# Minibinder design against the bacterial ATP synthase epsilon chain

Target, the bacterial ATP synthase epsilon chain: MANLFPFEVHTPYRRFFSDEVEAIALTLIDGEAAVYANHSAFTAPVCACALRIKGKDGTWKTAFTAEGVLEVKNHKTVLMSDAAEWPEEIDYERAKAAKERAEKTLAQGGMKFETDNASSSFKRAAVRMKVREIGNSQKNT

Starting binder, 88 residues: DDEELYRELQQIRTRIFRIAVSGGSEDSVAEVKRLAREALEIAERSGIGPRDFREVRSILSWAKYMGVELSERERRLLEKVEEAERRQ

Co-folded model of the target and the binder:
Amino acid sequence: MANLFPFEVHTPYRRFFSDEVEAIALTLIDGEAAVYANHSAFTAPVCACALRIKGKDGTWKTAFTAEGVLEVKNHKTVLMSDAAEWPEEIDYERAKAAKERAEKTLAQGGMKFETDNASSSFKRAAVRMKVREIGNSQKNT
Amino acid sequence: DDEELYRELQQIRTRIFRIAVSGGSEDSVAEVKRLAREALEIAERSGIGPRDFREVRSILSWAKYMGVELSERERRLLEKVEEAERRQ
Repeated sequence: MANLFPFEVHTPYRRFFSDEVEAIALTLIDGEAAVYANHSAFTAPVCACALRIKGKDGTWKTAFTAEGVLEVKNHKTVLMSDAAEWPEEIDYERAKAAKERAEKTLAQGGMKFETDNASSSFKRAAVRMKVREIGNSQKNT
Repeated sequence: DDEELYRELQQIRTRIFRIAVSGGSEDSVAEVKRLAREALEIAERSGIGPRDFREVRSILSWAKYMGVELSERERRLLEKVEEAERRQ
């Protein structure tokens, strides 16, 4: 078996994930990153993205994560996120509607606050849709 | 100047995320309480209102998670935002 490390994901509402894993991959504020066992310590903000987790069985699973912070330490890696969802927890049609609303707001323009809000909403919705589609495809394997 | 206020709220949220990953302590709870109060003051100064900033909702939900006792007003604000998101 490959080297494993403890990984946890928390939201304000639940402990979304807690297990030993082989690897994780996600989008940090400055780019894509992968973390394996014995990775050097760091702390970085995370974008809304697809969170990929390589479990003990060597298979990859994908979840949605909203914005948050990842902390990597010698013995434990923790993601604190505003939201996290497995593909089956995502309502694709609600995500699609949210994406369309954000698109309309961005097209109209407006104050910086409104367009920043809509841009963030668009990203979260788009990632939710992508994660749901990935989960649907993986049911056939 | 709504660009400056939005950036300040994002910085406070990121600070609270960093405190949350540390696991929390009595010092952390007091700091998060102070940061949450600062965020509400910033949002109220904007004239936009705290409910219209996603960062304020995030800040309050994490403060509650970390054991900060929210005021009645803060609890009601958080409840309204959480209910609206469930309906979406």

The site spans the target's strands, loops and helices. Binder helix 1 lies across a strand surface that includes the target's V69, E71 and M80. Binder helix 3 meets the target's P12 and D82, while helix 4 reaches its Y13 and R94. Both helix 1 and helix 3 also touch F113, on a target helix.

All structures and outcomes here are computed predictions, not laboratory measurements. Each step makes one or more swaps in the binder and compares the result with the running best.

## Step 1: V21T

V21T binding outlook: likely negative. In helix 1, valine rests on the target's V69, E71 and M80. Threonine gains a hydrogen bond to E71 but leaves V69, and binder E82 loses its hydrogen bond to the target's Y13. A hydroxyl may be a poor fit for this partly hydrophobic patch. The starting design stays.

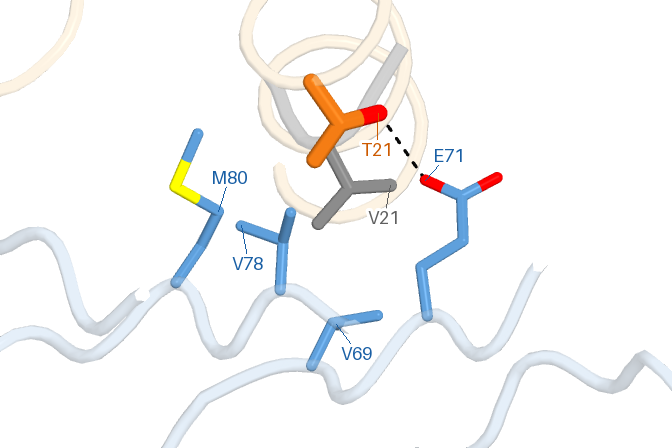
V21T beside target V69, E71, V78 and M80, with the old side chain gray, the new one orange and target residues blue. In every panel, a dashed line is a polar contact in that particular model; a bond that most other predictions lack is treated as absent in the text.

## Step 2: D52M

The D52M variant's predicted grip on the target is far tighter than before. Aspartate in helix 3 touches the target's F113, whereas methionine has no lasting target contact, so the gain is probably indirect. Binder F53 also leaves F113, but binder D2 now meets it, and binder E3 reaches the target's M111 and the backbone of its K112. Removing a charge beside the aromatic ring may let this end settle differently. D52M joins the running best.

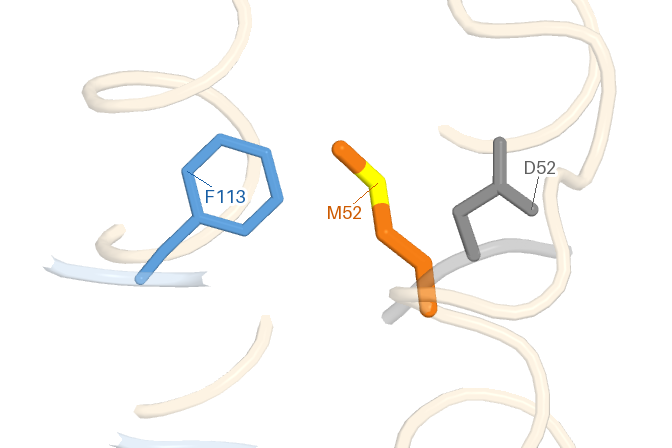
D52M near target F113.

## Step 3: Y65A

In our computational screen, Y65A is predicted to weaken binding. The helix 3 tyrosine hydrogen-bonds to the target's H10 and lies against H10 and P12; alanine keeps only P12. Binder R57 and E82 also stop packing on the target's Y13, and R57 loses its bond to the target's D82 backbone. The cost may reflect this wider loosening more than the missing ring itself. Tyrosine stays.

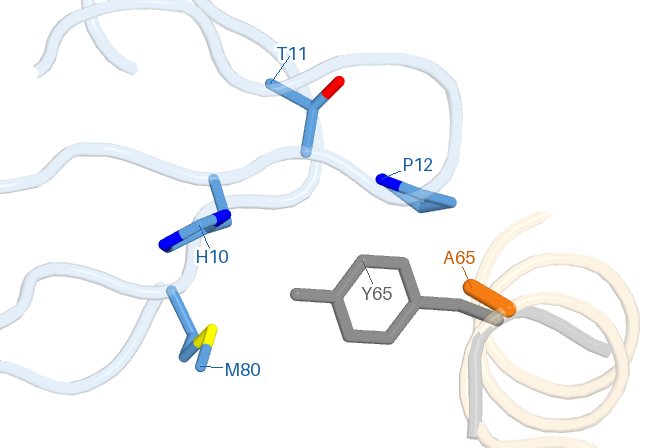
Y65A with target H10, T11, P12 and M80.

## Step 4: S61A

When S61A is introduced into the running best, predicted binding is weakened. Both side chains touch the target's P12 and Y13 from helix 3, so direct contacts do not explain the drop. Binder R54 gains a salt bridge to the target's E67, while binder R57 loses its bond to the target's D82 backbone. The serine hydroxyl may help position this stretch, and it is retained.

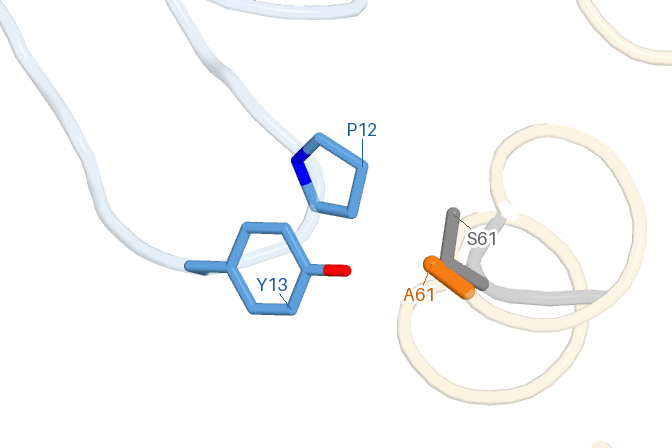
S61A with target P12 and Y13.

## Step 5: E3D, R57E and R86H

The binding outlook for E3D, R57E and R86H together is likely negative. In helix 1, E3 lies along the target's M111, K112 and F113 and hydrogen-bonds to the backbone there; the shorter aspartate keeps only the bond to F113. In helix 3, R57E trades packing on the target's Y13 and a bond to its D82 backbone for a hydrogen bond to Y13. In helix 4, R86H preserves a backbone bond to the target's R94. Lost reach at position 3 or charge reversal at 57 could be responsible. None of the swaps is kept.

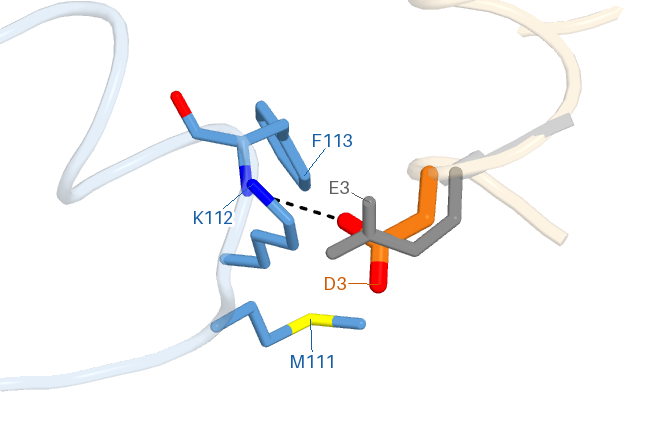
E3D with target M111, K112 and F113.

## Step 6: E3P

The E3P variant's modelled grip is looser than before. Proline touches the target's F113 but gives up M111, K112 and the hydrogen bonds. Binder D1 replaces D2 against F113, and binder R51 meets the target's E114. As with aspartate, a shorter side chain seems unable to span this segment. E3 stays.

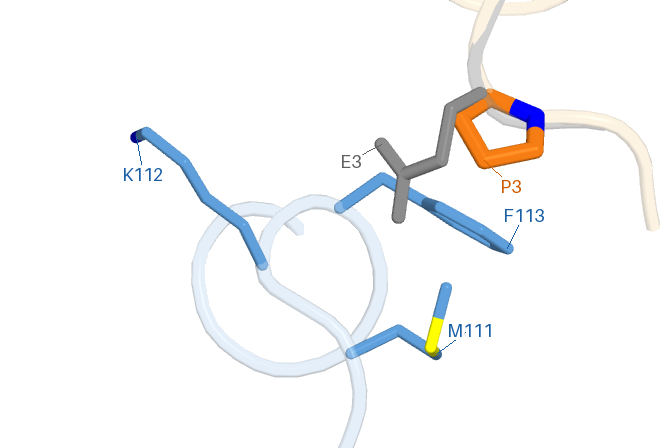
E3P with target M111, K112 and F113.

## Step 7: F17W, V21A and R54T

Our screen predicts that F17W, V21A and R54T together strengthen binding. In helix 1, tryptophan keeps phenylalanine's contacts with the target's G68, V69 and D82, leaves M80 and S81, and reaches E67. It also hydrogen-bonds to D82, which a phenylalanine ring cannot do. The smaller A21 touches only the target's E71, while binder A20 meets the target's M80 and the binder's S22 backbone bonds to E71.

In helix 3, R54T removes a positive charge from beside the target's R124. The new bonds and reduced repulsion are both plausible contributors, but no single swap can be credited. All three are carried forward.

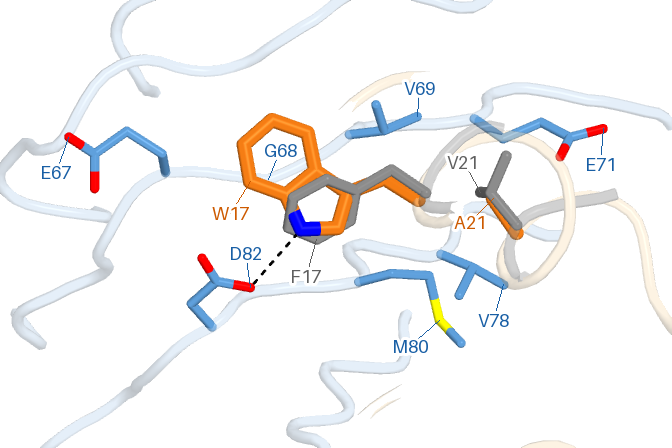
F17W and V21A with target E67, G68, V69, E71, V78, M80 and D82.

## Step 8: Y65A

When Y65A is introduced into this running best, predicted binding is essentially unchanged. Alanine keeps the target's P12 but loses M80 and the hydrogen bond to H10. Unlike in step 3, no other contacts go with them, which suggests that the tyrosine's value depends on the surrounding design. The swap is not adopted.

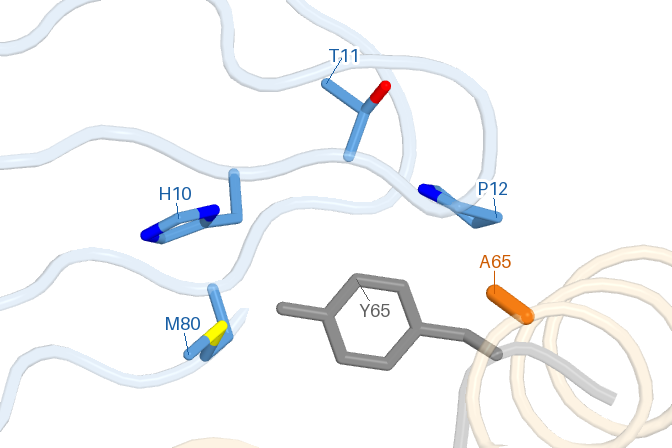
Y65A with target H10, T11, P12 and M80.

## Step 9: S61A

S61A binding outlook in this background: likely negative. Alanine holds the target's P12 but loses Y13. Farther away, binder E3 loses its bond to the target's F113 backbone, and binder R51 stops packing on F113. Distant contacts shift in both S61A steps, consistent with serine helping to seat helix 3. S61 stays.

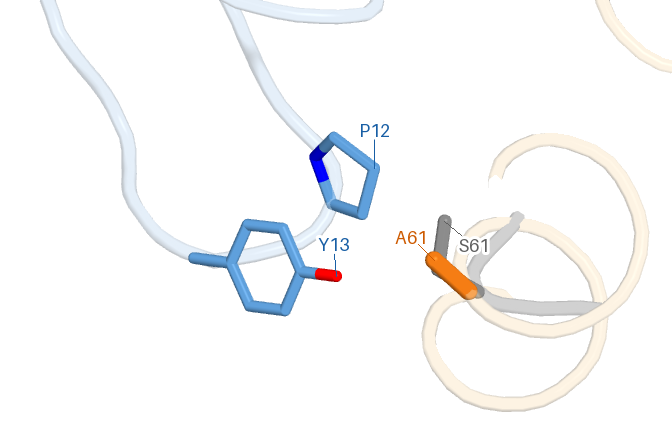
S61A with target P12 and Y13.

## Step 10: K64R

The K64R variant's predicted grip is no tighter or looser than before. Lysine in helix 3 makes no persistent target contact, and arginine only grazes the target's Y13. A swap that conserves charge at the rim probably has little to alter. The running best is unchanged.

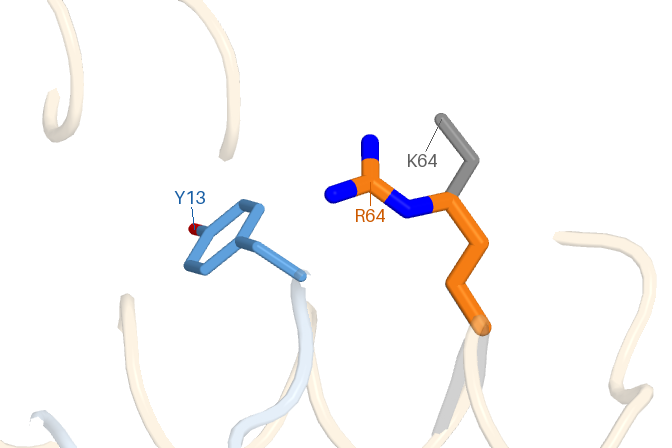
K64R near target Y13.

## Step 11: R18L

In the computational screen, R18L is predicted to leave binding about the same. Arginine in helix 1 leans on the target's V69, while leucine merely brushes T43 and V69. The hydrophobic replacement apparently buries too little surface to help. R18 stays.

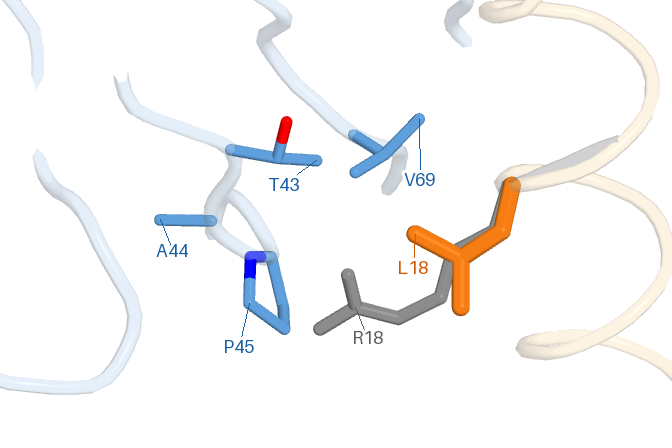
R18L with target T43, A44, P45 and V69.

## Step 12: R51A

With R51A in the running best, predicted binding improves. Arginine in helix 3 touches the target's F113, forms a salt bridge with its E114 and bonds through the backbone to its N117. Alanine gives up those polar links and sits against F113 and N117. Binder E3 regains the target's M111, lost in step 7, though binder A20 leaves the target's M80. A close fit by a small side chain may be worth more here than a salt bridge. R51A is carried forward.

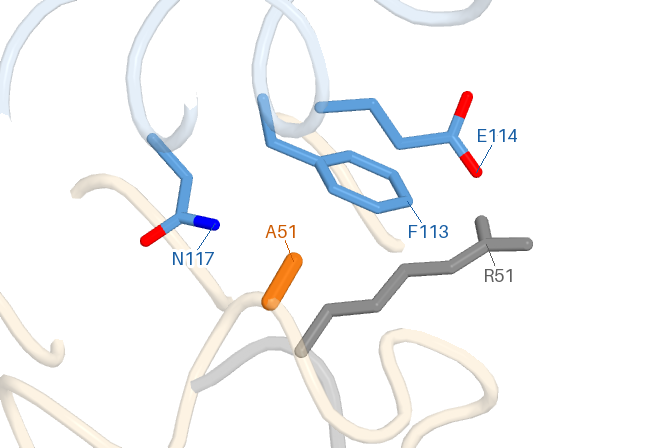
R51A with target F113, E114 and N117.

## Step 13: S22Q

S22Q binding outlook: likely neutral. In helix 1, the S22 backbone hydrogen-bonds to the target's E71. Glutamine only skims E71, but binder A20 returns to the target's M80, so the changes may offset each other. Serine is retained.

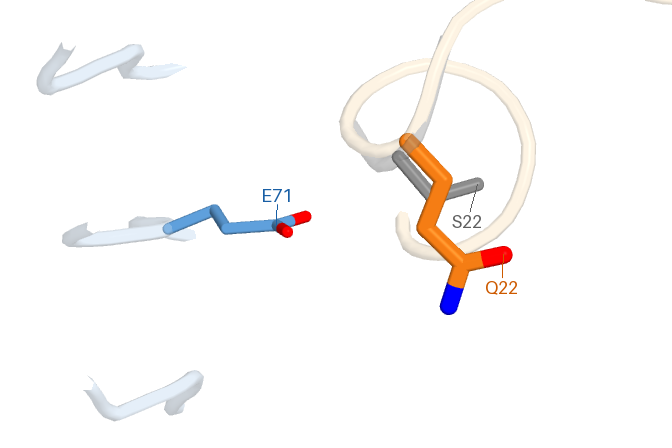
S22Q near target E71.

## Step 14: R57D

The R57D variant's computed grip is looser than before. Arginine lies against the target's Y13 and hydrogen-bonds to it, whereas aspartate scarcely reaches it. Binder R13 loses its salt bridge to the target's D82, and binder I48 leaves the target's F113. New hydrogen bonds from binder S61 and Q88, to the target's Y13 and R101 respectively, evidently do not compensate. An acid may be unwelcome near the target's D82, which would also fit step 5. R57 stays.

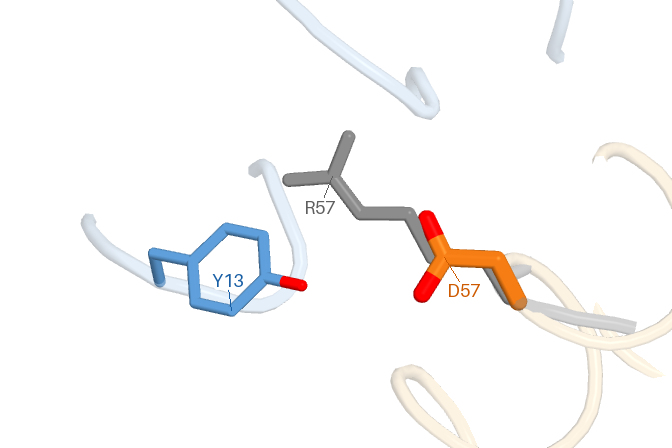
R57D near target Y13.

## Step 15: D2R, Y6N and W17N

Our screen predicts that D2R, Y6N and W17N together greatly weaken binding. All three lie in helix 1. Positions 2 and 6 still touch the target's F113, although binder I48 no longer does. N17 keeps only the target's V69, losing E67, G68 and D82, hydrogen bond included. Removing the broad tryptophan ring is a likely cause, but these swaps are not tested separately. None is kept.

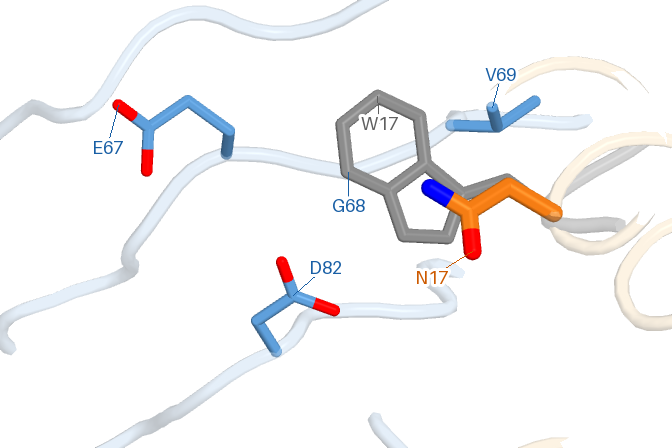
W17N with target E67, G68, V69 and D82.

## Step 16: A21I

When A21I enters the running best, predicted binding is essentially unchanged. Alanine by now hardly touches the strands, while isoleucine covers the target's V69, L70, E71, V78 and M80. However, the binder's S22 backbone loses its bond to E71, possibly cancelling the benefit of extra packing. A21 stays.

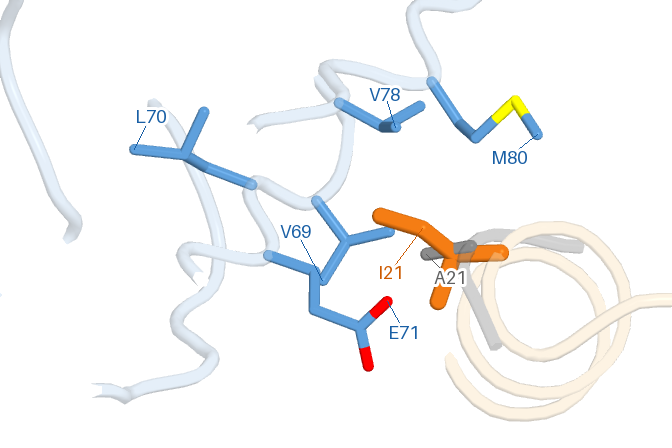
A21I with target V69, L70, E71, V78 and M80.

## Step 17: Y65F

Y65F binding outlook: likely neutral. Phenylalanine keeps the contact with the target's P12 but lacks the hydroxyl that bonds to its H10. As in step 8, that bond appears dispensable in the later designs. The running best is unchanged.

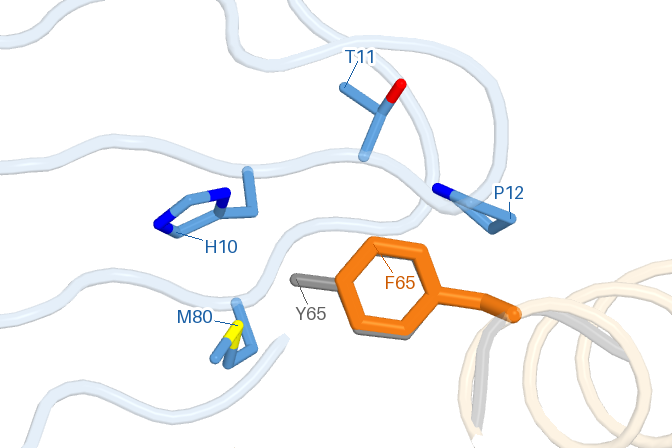
Y65F with target H10, T11, P12 and M80.

## The best design

The best design overall comes from step 12 and carries F17W, V21A, R51A, D52M and R54T. It is predicted to bind far better than the start, and its interface is modelled with confidence.

Final sequence: DDEELYRELQQIRTRIWRIAASGGSEDSVAEVKRLAREALEIAERSGIGPAMFTEVRSILSWAKYMGVELSERERRLLEKVEEAERRQ

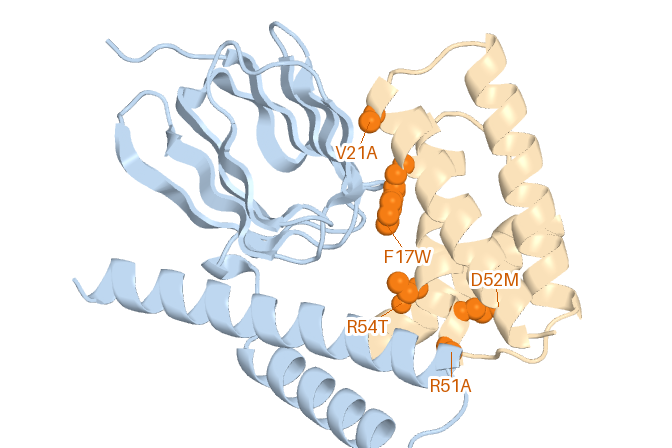
The final complex, with the target pale blue, the binder pale orange and side chains that differ from the start as orange spheres.

## What this target wants

Around the target's F113, the predictions favor a long glutamate at binder position 3 to reach the backbone, a small alanine at 51, and methionine over aspartate at 52. Binder D2, Y6 and I48 complete this patch.

On the strands, the favored designs place large aromatics that can donate hydrogen bonds to the target's D82. These are binder W17, tested only in combination, and W62, never varied. Binder R13 and S58 add polar links to the same aspartate. Beside the target's P12 and Y13, the models prefer serine at binder position 61 and arginine at 57. Nonpolar side chains, small or large, suit position 21, while 18, 22, 64 and, in later designs, 65 tolerate the swaps tried.

The predictions argue against shortening binder E3, removing the hydroxyl at 61, and placing threonine at 21 or an acid at 57. With less certainty, since the evidence comes from combined swaps, they also disfavor a small polar residue at 17 and a positive charge at 54, next to the target's R124.